Engineer: The site on this target, a CENP-V/GFA domain-containing protein from Alphaproteobacteria, mixes aromatic and aliphatic side chains with charged ones. How does a binder cover the greasy parts without burying charges that have no partner?

The target sequence is: MSEQHEGGCLCGATRYVFSGAPRFAIRCYCRDCQRVSGGGHAPQIAVGRDGLTVTGALKIHRRTAESGSDLEFGFCGECGSPLTKSTSRAPEIAFLYVGSLDNPAIVAEFKPVFEAARQPWDQG

The starting minibinder, 74 residues long, is: QSLMELVEEAEEELERELRAGRMTANQAMDEAARIIDREAPGNADSPYGLEKVLWFIGNTAEEVEEELRRRHHR

The two are predicted to dock like this:
């Protein structure tokens, strides 16, 4: 039985819903995730894009990586909250930033990745 | 060796380990992170290569679990 989960931005102008369990959860310490989140790392979950519906003021920042991947970073156009991330190399995936979930506690464990880029002040 | 060649090699290796039952999904994801970190250090696109491998692992593990359920009628 699929469970439905919701989230959104700080101001409420952008919301999403997805169904089912996240496929995996990571805490990414890479510099891109530091810049996007504004912190030392970005906790995020991977979900199937076909089960994700986003409504409201979503804006997309697009970047082409040196490897040729097209990257999309979704955020609220009103308040700037980072919400989603996707890559053309895995078009069926949407990543959701865990801080944007209505109930972040549904995520029990994270896999830390790219820890070599961890800032010395980021002990979590 | 390009990042995408490394990603494909990792996917092939880890698929074999998962289907043979020699690794759990969590172990394969840990190994994927080690492979990408070791073989593509400092590549700005490595996070996106890793994300692809992690999704592949999750799908493969789900397929393996479904096959086991069919055989065992759980």
């Amino acid at each position: 039985m699929s469970e439905q989960h919701e989230g959104g931005c700080l101001c409420g102008a952008t919301r999403y819903v997805f169904s089912g369990a996240p496929r995996f959860a990571i805490r990414c310490y890479c510099r891109d995730c530091q810049r996007v989140s504004g912190g030392g790392h970005a906790p995020q979950i991977a979900v199937g894009r076909d089960g994700l519906t986003v409504t409201g003021a979503l804006k997309i920042h697009r970047r082409t990586a040196e490897s040729g991947s097209d990257l999309e970073f979704g955020f609220c156009g009103e308040c700037g909250s980072p919400l989603t991330k996707s890559t053309s190399r895995a078009p069926e995936i949407a990543f959701l930033y865990v801080g944007s979930l209505d109930n972040p506690a549904i995520v029990a464990e994270f896999k830390p990745v790219f820890e070599a880029a961890r800032q010395p002040w980021d002990q979590g | 060796q390009s990042l995408m060649e490394l990603v494909e090699e990792a996917e092939e290796e880890l698929e074999r380990e998962l289907r043979a039952g020699r690794m759990t999904a969590n172990q394969a994801m840990d190994e994927a992170a080690r492979i990408i970190d070791r073989e593509a250090p400092g590549n700005a696109d490595s996070p996106y290569g890793l994300e692809k491998v992690l999704w592949f692992i999750g799908n493969t593990a789900e397929e393996v679990e479904e096959e086991l359920r069919r055989r065992h009628h759980r």

Analyst: We can compare variants round by round, each against the current lead, the best design so far. Every structure here is predicted, and every binding outcome is inferred from those structures rather than measured.

Engineer: Begin with Pro47→Met and Tyr48→Met, together in the binder's third helix.

Analyst: Predicted binding is greatly improved, and this becomes the current lead. Pro47 touches the target's Cys30 and Phe114, whereas Met47 reaches Ile26, Cys28, Gln44 and Lys85. Met48 gives up the tyrosine's hydrogen bond to target Asp32, keeps Leu71, and adds Phe73, Lys85, Ser86, Thr87 and Phe95. Binder Ala44 now makes a backbone hydrogen bond to Asp32. Flexible nonpolar chains probably follow this surface better, though neither mutation can be credited alone.

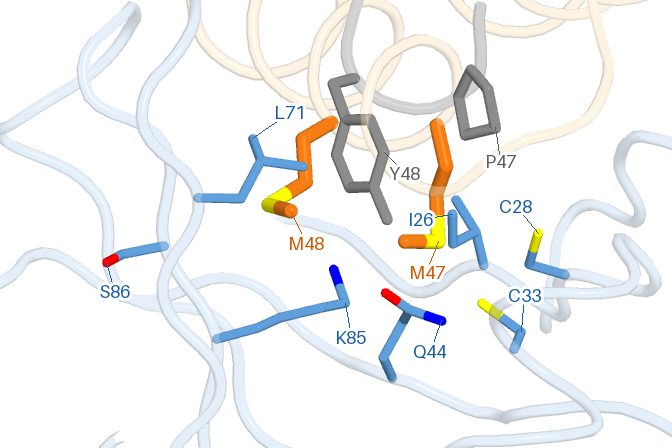
Pro47→Met and Tyr48→Met near target Ile26, Cys28, Leu71 and Lys85, with old side chains gray, new ones orange and target residues blue. Here and below, any dashes link polar atoms that lie close in one sampled model; the discussion ignores those that don't recur across predictions.

Engineer: What about Leu50→Met, a turn further along?

Analyst: It scores below the current lead. Methionine keeps the contact with target Val113 and adds Phe114, but binder Met48 loses target Phe95. A shorter, branched side chain may fit here with less disturbance to its neighbors.

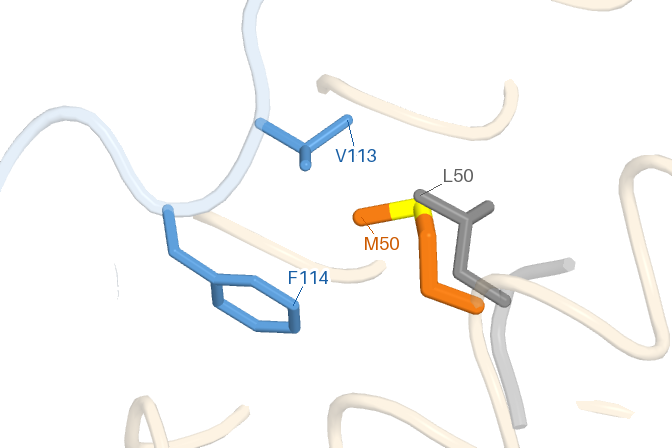
Leu50→Met beside target Val113 and Phe114.

Engineer: And Ser46→Phe, near the start of that helix?

Analyst: It is predicted to be very harmful. Serine rests against target Phe114, while phenylalanine only grazes it, so the two rings fail to pair up. Binder Met48 again loses target Phe95. The position probably has little room for a bulky group.

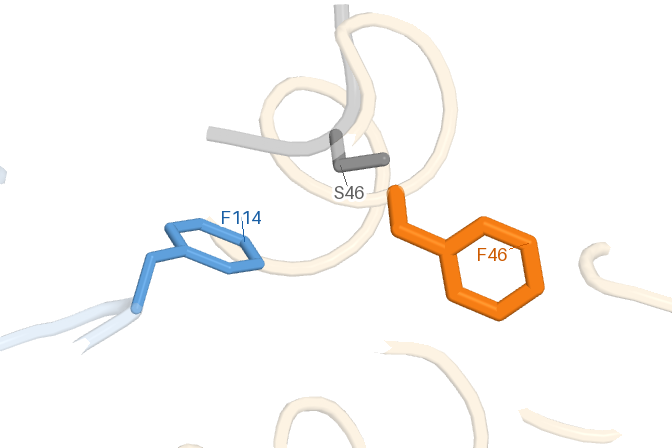
Ser46→Phe beside target Phe114.

Engineer: Suppose Asp30→Tyr in the second helix is combined with Met47→Arg and Met48→Lys.

Analyst: The calculation strongly disfavors that set. The variant has no reliable placement, so its contacts are unknown. It removes the acid that pairs with target Lys111 and puts two positive charges where the methionines lie against nonpolar residues and target Lys85. Repulsion and the cost of burying charge are both plausible causes.

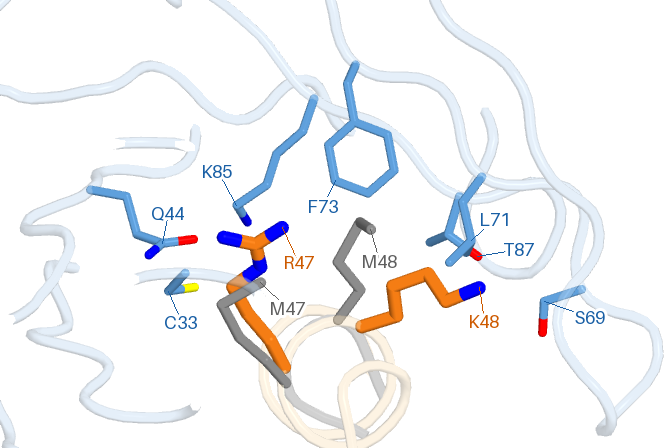
Met47→Arg and Met48→Lys, laid onto the current lead's pose near target Gln44, Leu71, Phe73 and Lys85.

Engineer: How does Asn59→Pro fare, later in the third helix?

Analyst: Predicted binding is sharply reduced, and the model cannot dock the variant with confidence. Asn59 hydrogen-bonds to target Arg23. Proline's side chain cannot do that, and it also lacks the backbone amide hydrogen that a mid-helix position needs, so it may distort the main binding helix.

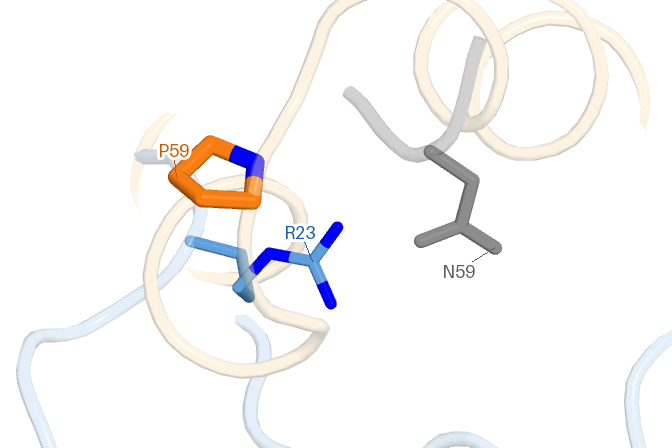
Asn59→Pro, overlaid on the current lead's pose beside target Arg23.

Engineer: What happens with Asp37→Leu in the second helix?

Analyst: The modelled interface deteriorates badly. Leucine still lies against target Phe114, but cannot accept the hydrogen bond that aspartate takes from its backbone. Binder Ala44 also loses target Asp32 and Phe73. Despite the aromatic neighbor, this position seems to need a polar tip.

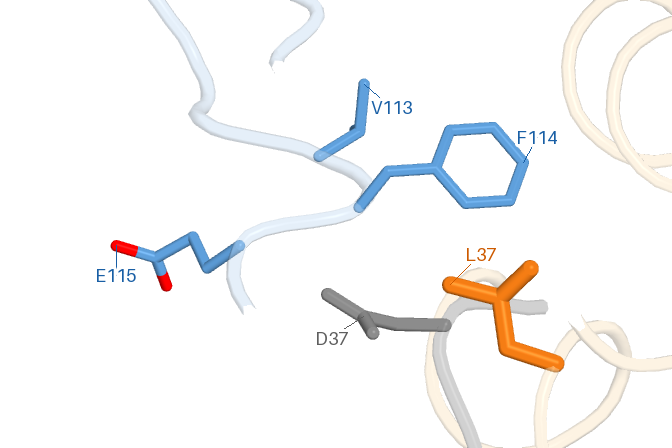
Asp37→Leu near target Val113, Phe114 and Glu115.

Engineer: Take Met29→Tyr in the second helix, with Asn43→Val in the following loop.

Analyst: The pair scores far below the current lead, with no trustworthy pose. Met29 sits against target Lys111, and Asn43 only brushes target Cys30, Asp32 and Phe114. Tyrosine might crowd the interface, or valine might strain the loop, but this round cannot separate them.

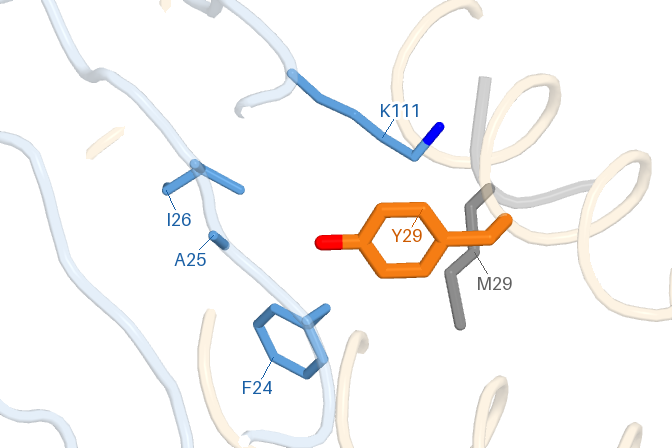
Met29→Tyr, placed on the current lead's pose near target Phe24, Ile26 and Lys111.

Engineer: And Asn43→Phe by itself?

Analyst: It is strongly disfavored by the calculation, and the binder's position is again uncertain. Asparagine's faint contacts do not explain so large an effect. It readily adopts turn geometries, so it may be shaping the loop that leads into the third helix.

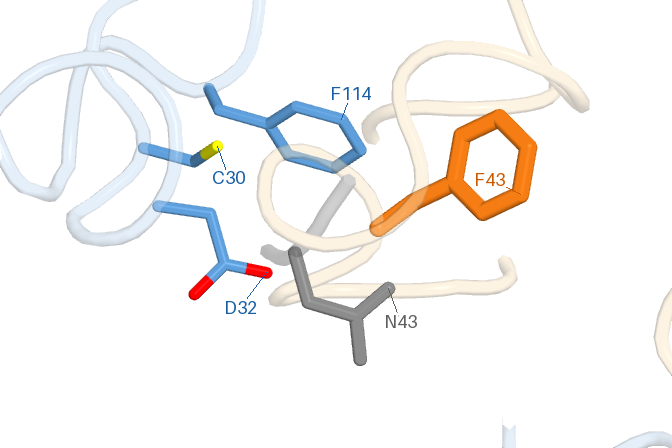
Asn43→Phe, laid onto the current lead's pose near target Cys30, Asp32 and Phe114.

Engineer: What of Ala40→Leu in that loop, together with Leu50→Arg?

Analyst: Together they are predicted to be very harmful, and no dependable complex emerges. Ala40 has only a glancing contact with target Phe114, while Leu50 covers target Val113. A long, charged arginine seems poorly suited to that nonpolar spot, although extra bulk in the loop could also be responsible.

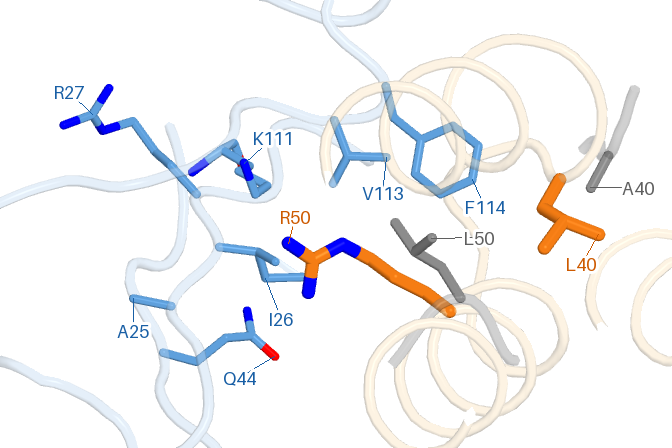
Ala40→Leu and Leu50→Arg, overlaid on the current lead's pose near target Ile26, Val113 and Phe114.

Engineer: Back in the second helix, what does Asp37→Glu do?

Analyst: It is predicted to be helpful and joins the current lead. Glutamate preserves both the backbone hydrogen bond and the packing with target Phe114, and it also reaches target Val113. The extra methylene apparently adds contact while retaining the acceptor that leucine lacks.

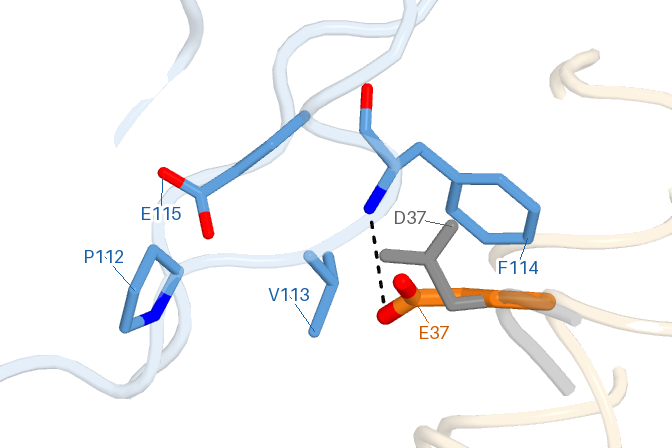
Asp37→Glu near target Pro112, Val113, Phe114 and Glu115.

Engineer: How about Met47→Phe?

Analyst: Predicted binding is reduced, so methionine stays. The ring keeps target Ile26 and Lys85 but trades Cys28 and Phe114, both touched by Met47 in the current lead, for Thr87 and Phe95. Binder Ala44 loses its hydrogen bond to target Asp32. The rigid ring may shift the start of the helix.

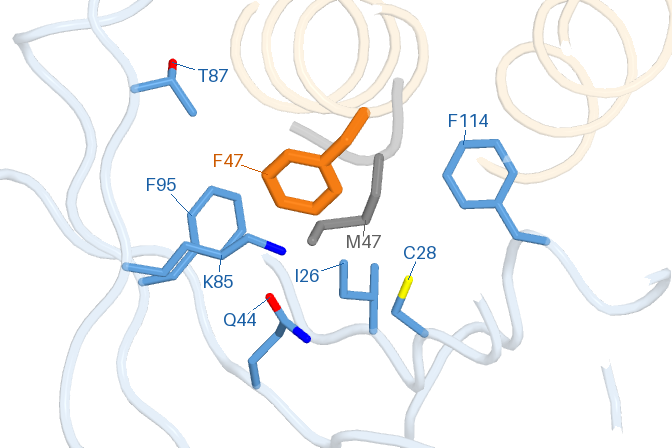
Met47→Phe among target Ile26, Cys28, Lys85, Thr87, Phe95 and Phe114.

Engineer: And Met4→Pro in the first helix?

Analyst: The modelled interface improves, and the mutation is carried forward. Both residues touch target Arg89, and the only added contact is between binder Met47 and target Cys33, so the contacts explain little. Proline is generally tolerated in a helix's first turn, which may distinguish this position from 59.

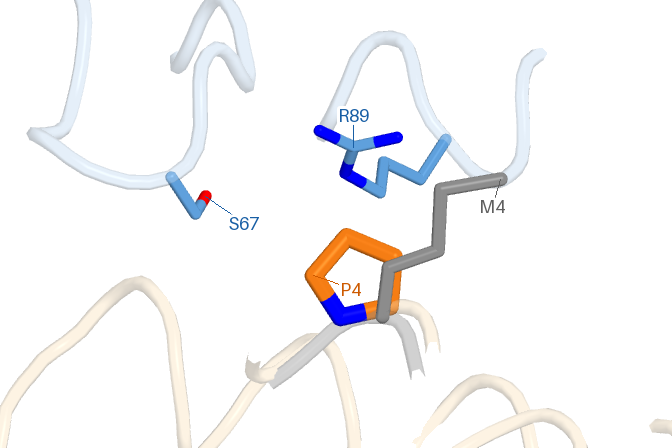
Met4→Pro near target Ser67 and Arg89.

Engineer: Consider Ala33→Ile in the second helix, with Leu50→Val and Gly58→Leu in the third.

Analyst: The combination is favored by the calculation, and all three enter the current lead. Ala33 scarcely reaches target Val113, whereas isoleucine meets both it and Lys111. Val50 retains leucine's contact with Val113. Leu58 lies against target Arg23 and Phe24, where glycine only skims Arg23, and binder Glu62 gains a salt bridge to that arginine. Filling two sparse spots is a likely explanation, but no mutation is isolated.

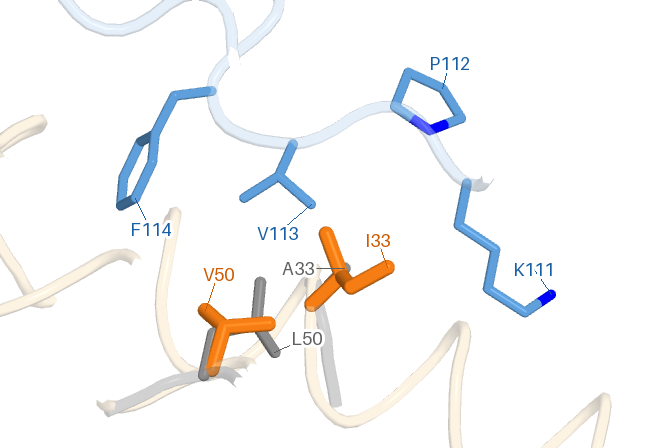
Ala33→Ile and Leu50→Val beside target Lys111, Pro112, Val113 and Phe114.

Engineer: What about Asn43→Lys, Ser46→Tyr and Met48→Tyr, where the loop meets the third helix?

Analyst: That variant scores far below the current lead. Lys43 and Tyr46 hardly touch target Phe114, so serine's closer fit is lost. Tyr48 keeps target Leu71, Lys85 and Thr87 but drops Ser86 and Phe95, and the hydrogen bond between binder Ala44 and target Asp32 disappears. Earlier rounds make all three mutations suspect.

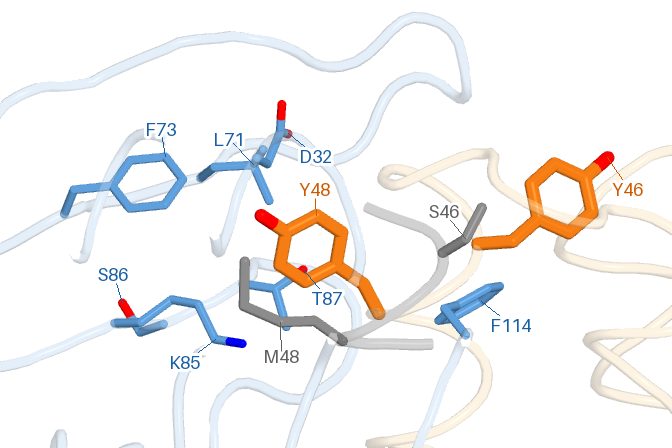
Ser46→Tyr and Met48→Tyr near target Asp32, Leu71, Lys85, Thr87 and Phe114.

Engineer: And Pro4→Arg, with Gly42→Pro in the loop and Glu51→Gly in the third helix?

Analyst: Predicted binding is essentially unchanged, and the current lead stays. Glycine gives up Glu51's salt bridge to target Lys85 and most of its contact with Phe24, Ile26 and Phe95. Arg4 loses target Ser67 and only grazes Arg89. Meanwhile, Pro42 settles against target Phe114, and binder Asp45 forms a salt bridge with Arg89. The gains may offset the losses, or those lost contacts may matter little.

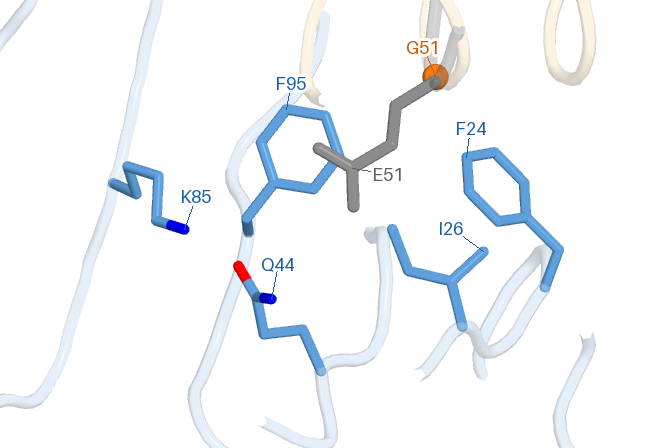
Glu51→Gly near target Phe24, Ile26, Lys85 and Phe95.

Engineer: What comes of Ile33→Asn, Asn43→Arg and Ala44→Leu, running from the second helix to the third?

Analyst: Predicted binding is greatly reduced, and the variant cannot be placed reliably. Asparagine replaces a nonpolar contact with target Lys111 and Val113, arginine alters the loop, and leucine adds bulk where Ala44 nestles against target Asp32 and Phe73. Any of these could contribute.

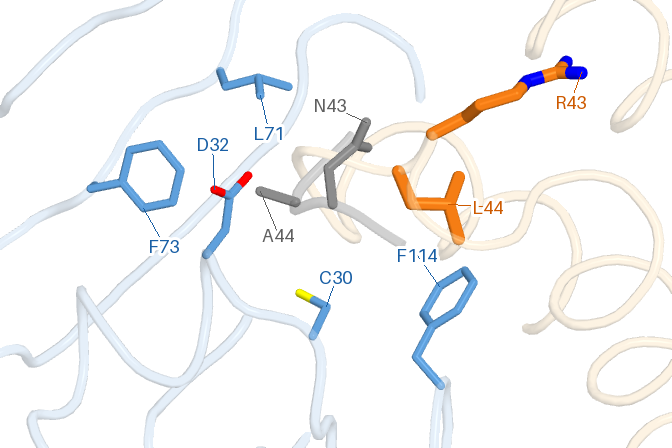
Asn43→Arg and Ala44→Leu, laid onto the current lead's pose near target Cys30, Asp32, Phe73 and Phe114.

Engineer: Which design comes out best overall?

Analyst: The one carrying Met4→Pro, Ala33→Ile, Asp37→Glu, Pro47→Met, Tyr48→Met, Leu50→Val and Gly58→Leu. It scores far above the start, and its interface is predicted with confidence.

Its sequence is: QSLPELVEEAEEELERELRAGRMTANQAMDEAIRIIEREAPGNADSMMGVEKVLWFILNTAEEVEEELRRRHHR

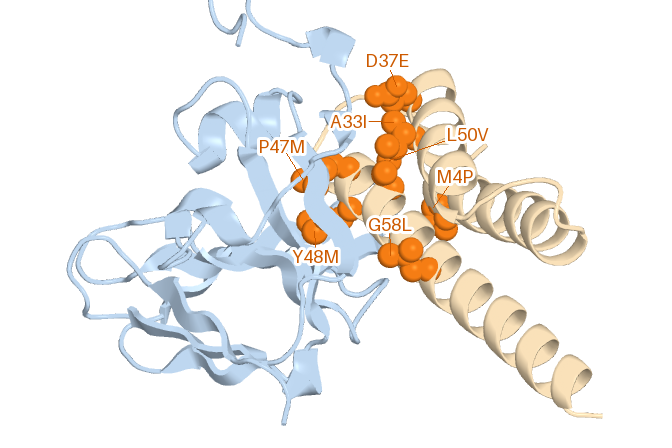
The final complex, with the target pale blue, the binder pale orange and side chains that differ from the start as orange spheres.

Engineer: So what does this target want from a binder?

Analyst: The predictions favor a third helix with flexible nonpolar side chains at 47 and 48, covering target Ile26, Cys28, Leu71 and Phe95. They favor a compact branched residue at 50 and, as part of the same combination, aliphatic bulk at 33 and 58. Binder Leu54 and Trp55 also cover target Phe24, though neither is varied.

Among polar contacts, the calculation prefers an acceptor at binder position 37 for the backbone of target Phe114, with glutamate ahead of aspartate. The model also pairs binder Asp30, Glu51 and Glu62 with target Lys111, Lys85 and Arg23 respectively, although Glu51 appears dispensable in one combination.

The predictions argue for keeping Asn43, a small residue at 46, and the backbone hydrogen bond between binder Ala44 and target Asp32. They disfavor aromatic rings at binder positions 43, 46 and 47, leucine at 37, and proline in the middle of the third helix. Positive charges at 47, 48 and 50 also look unfavorable, though that evidence comes only from combined mutations.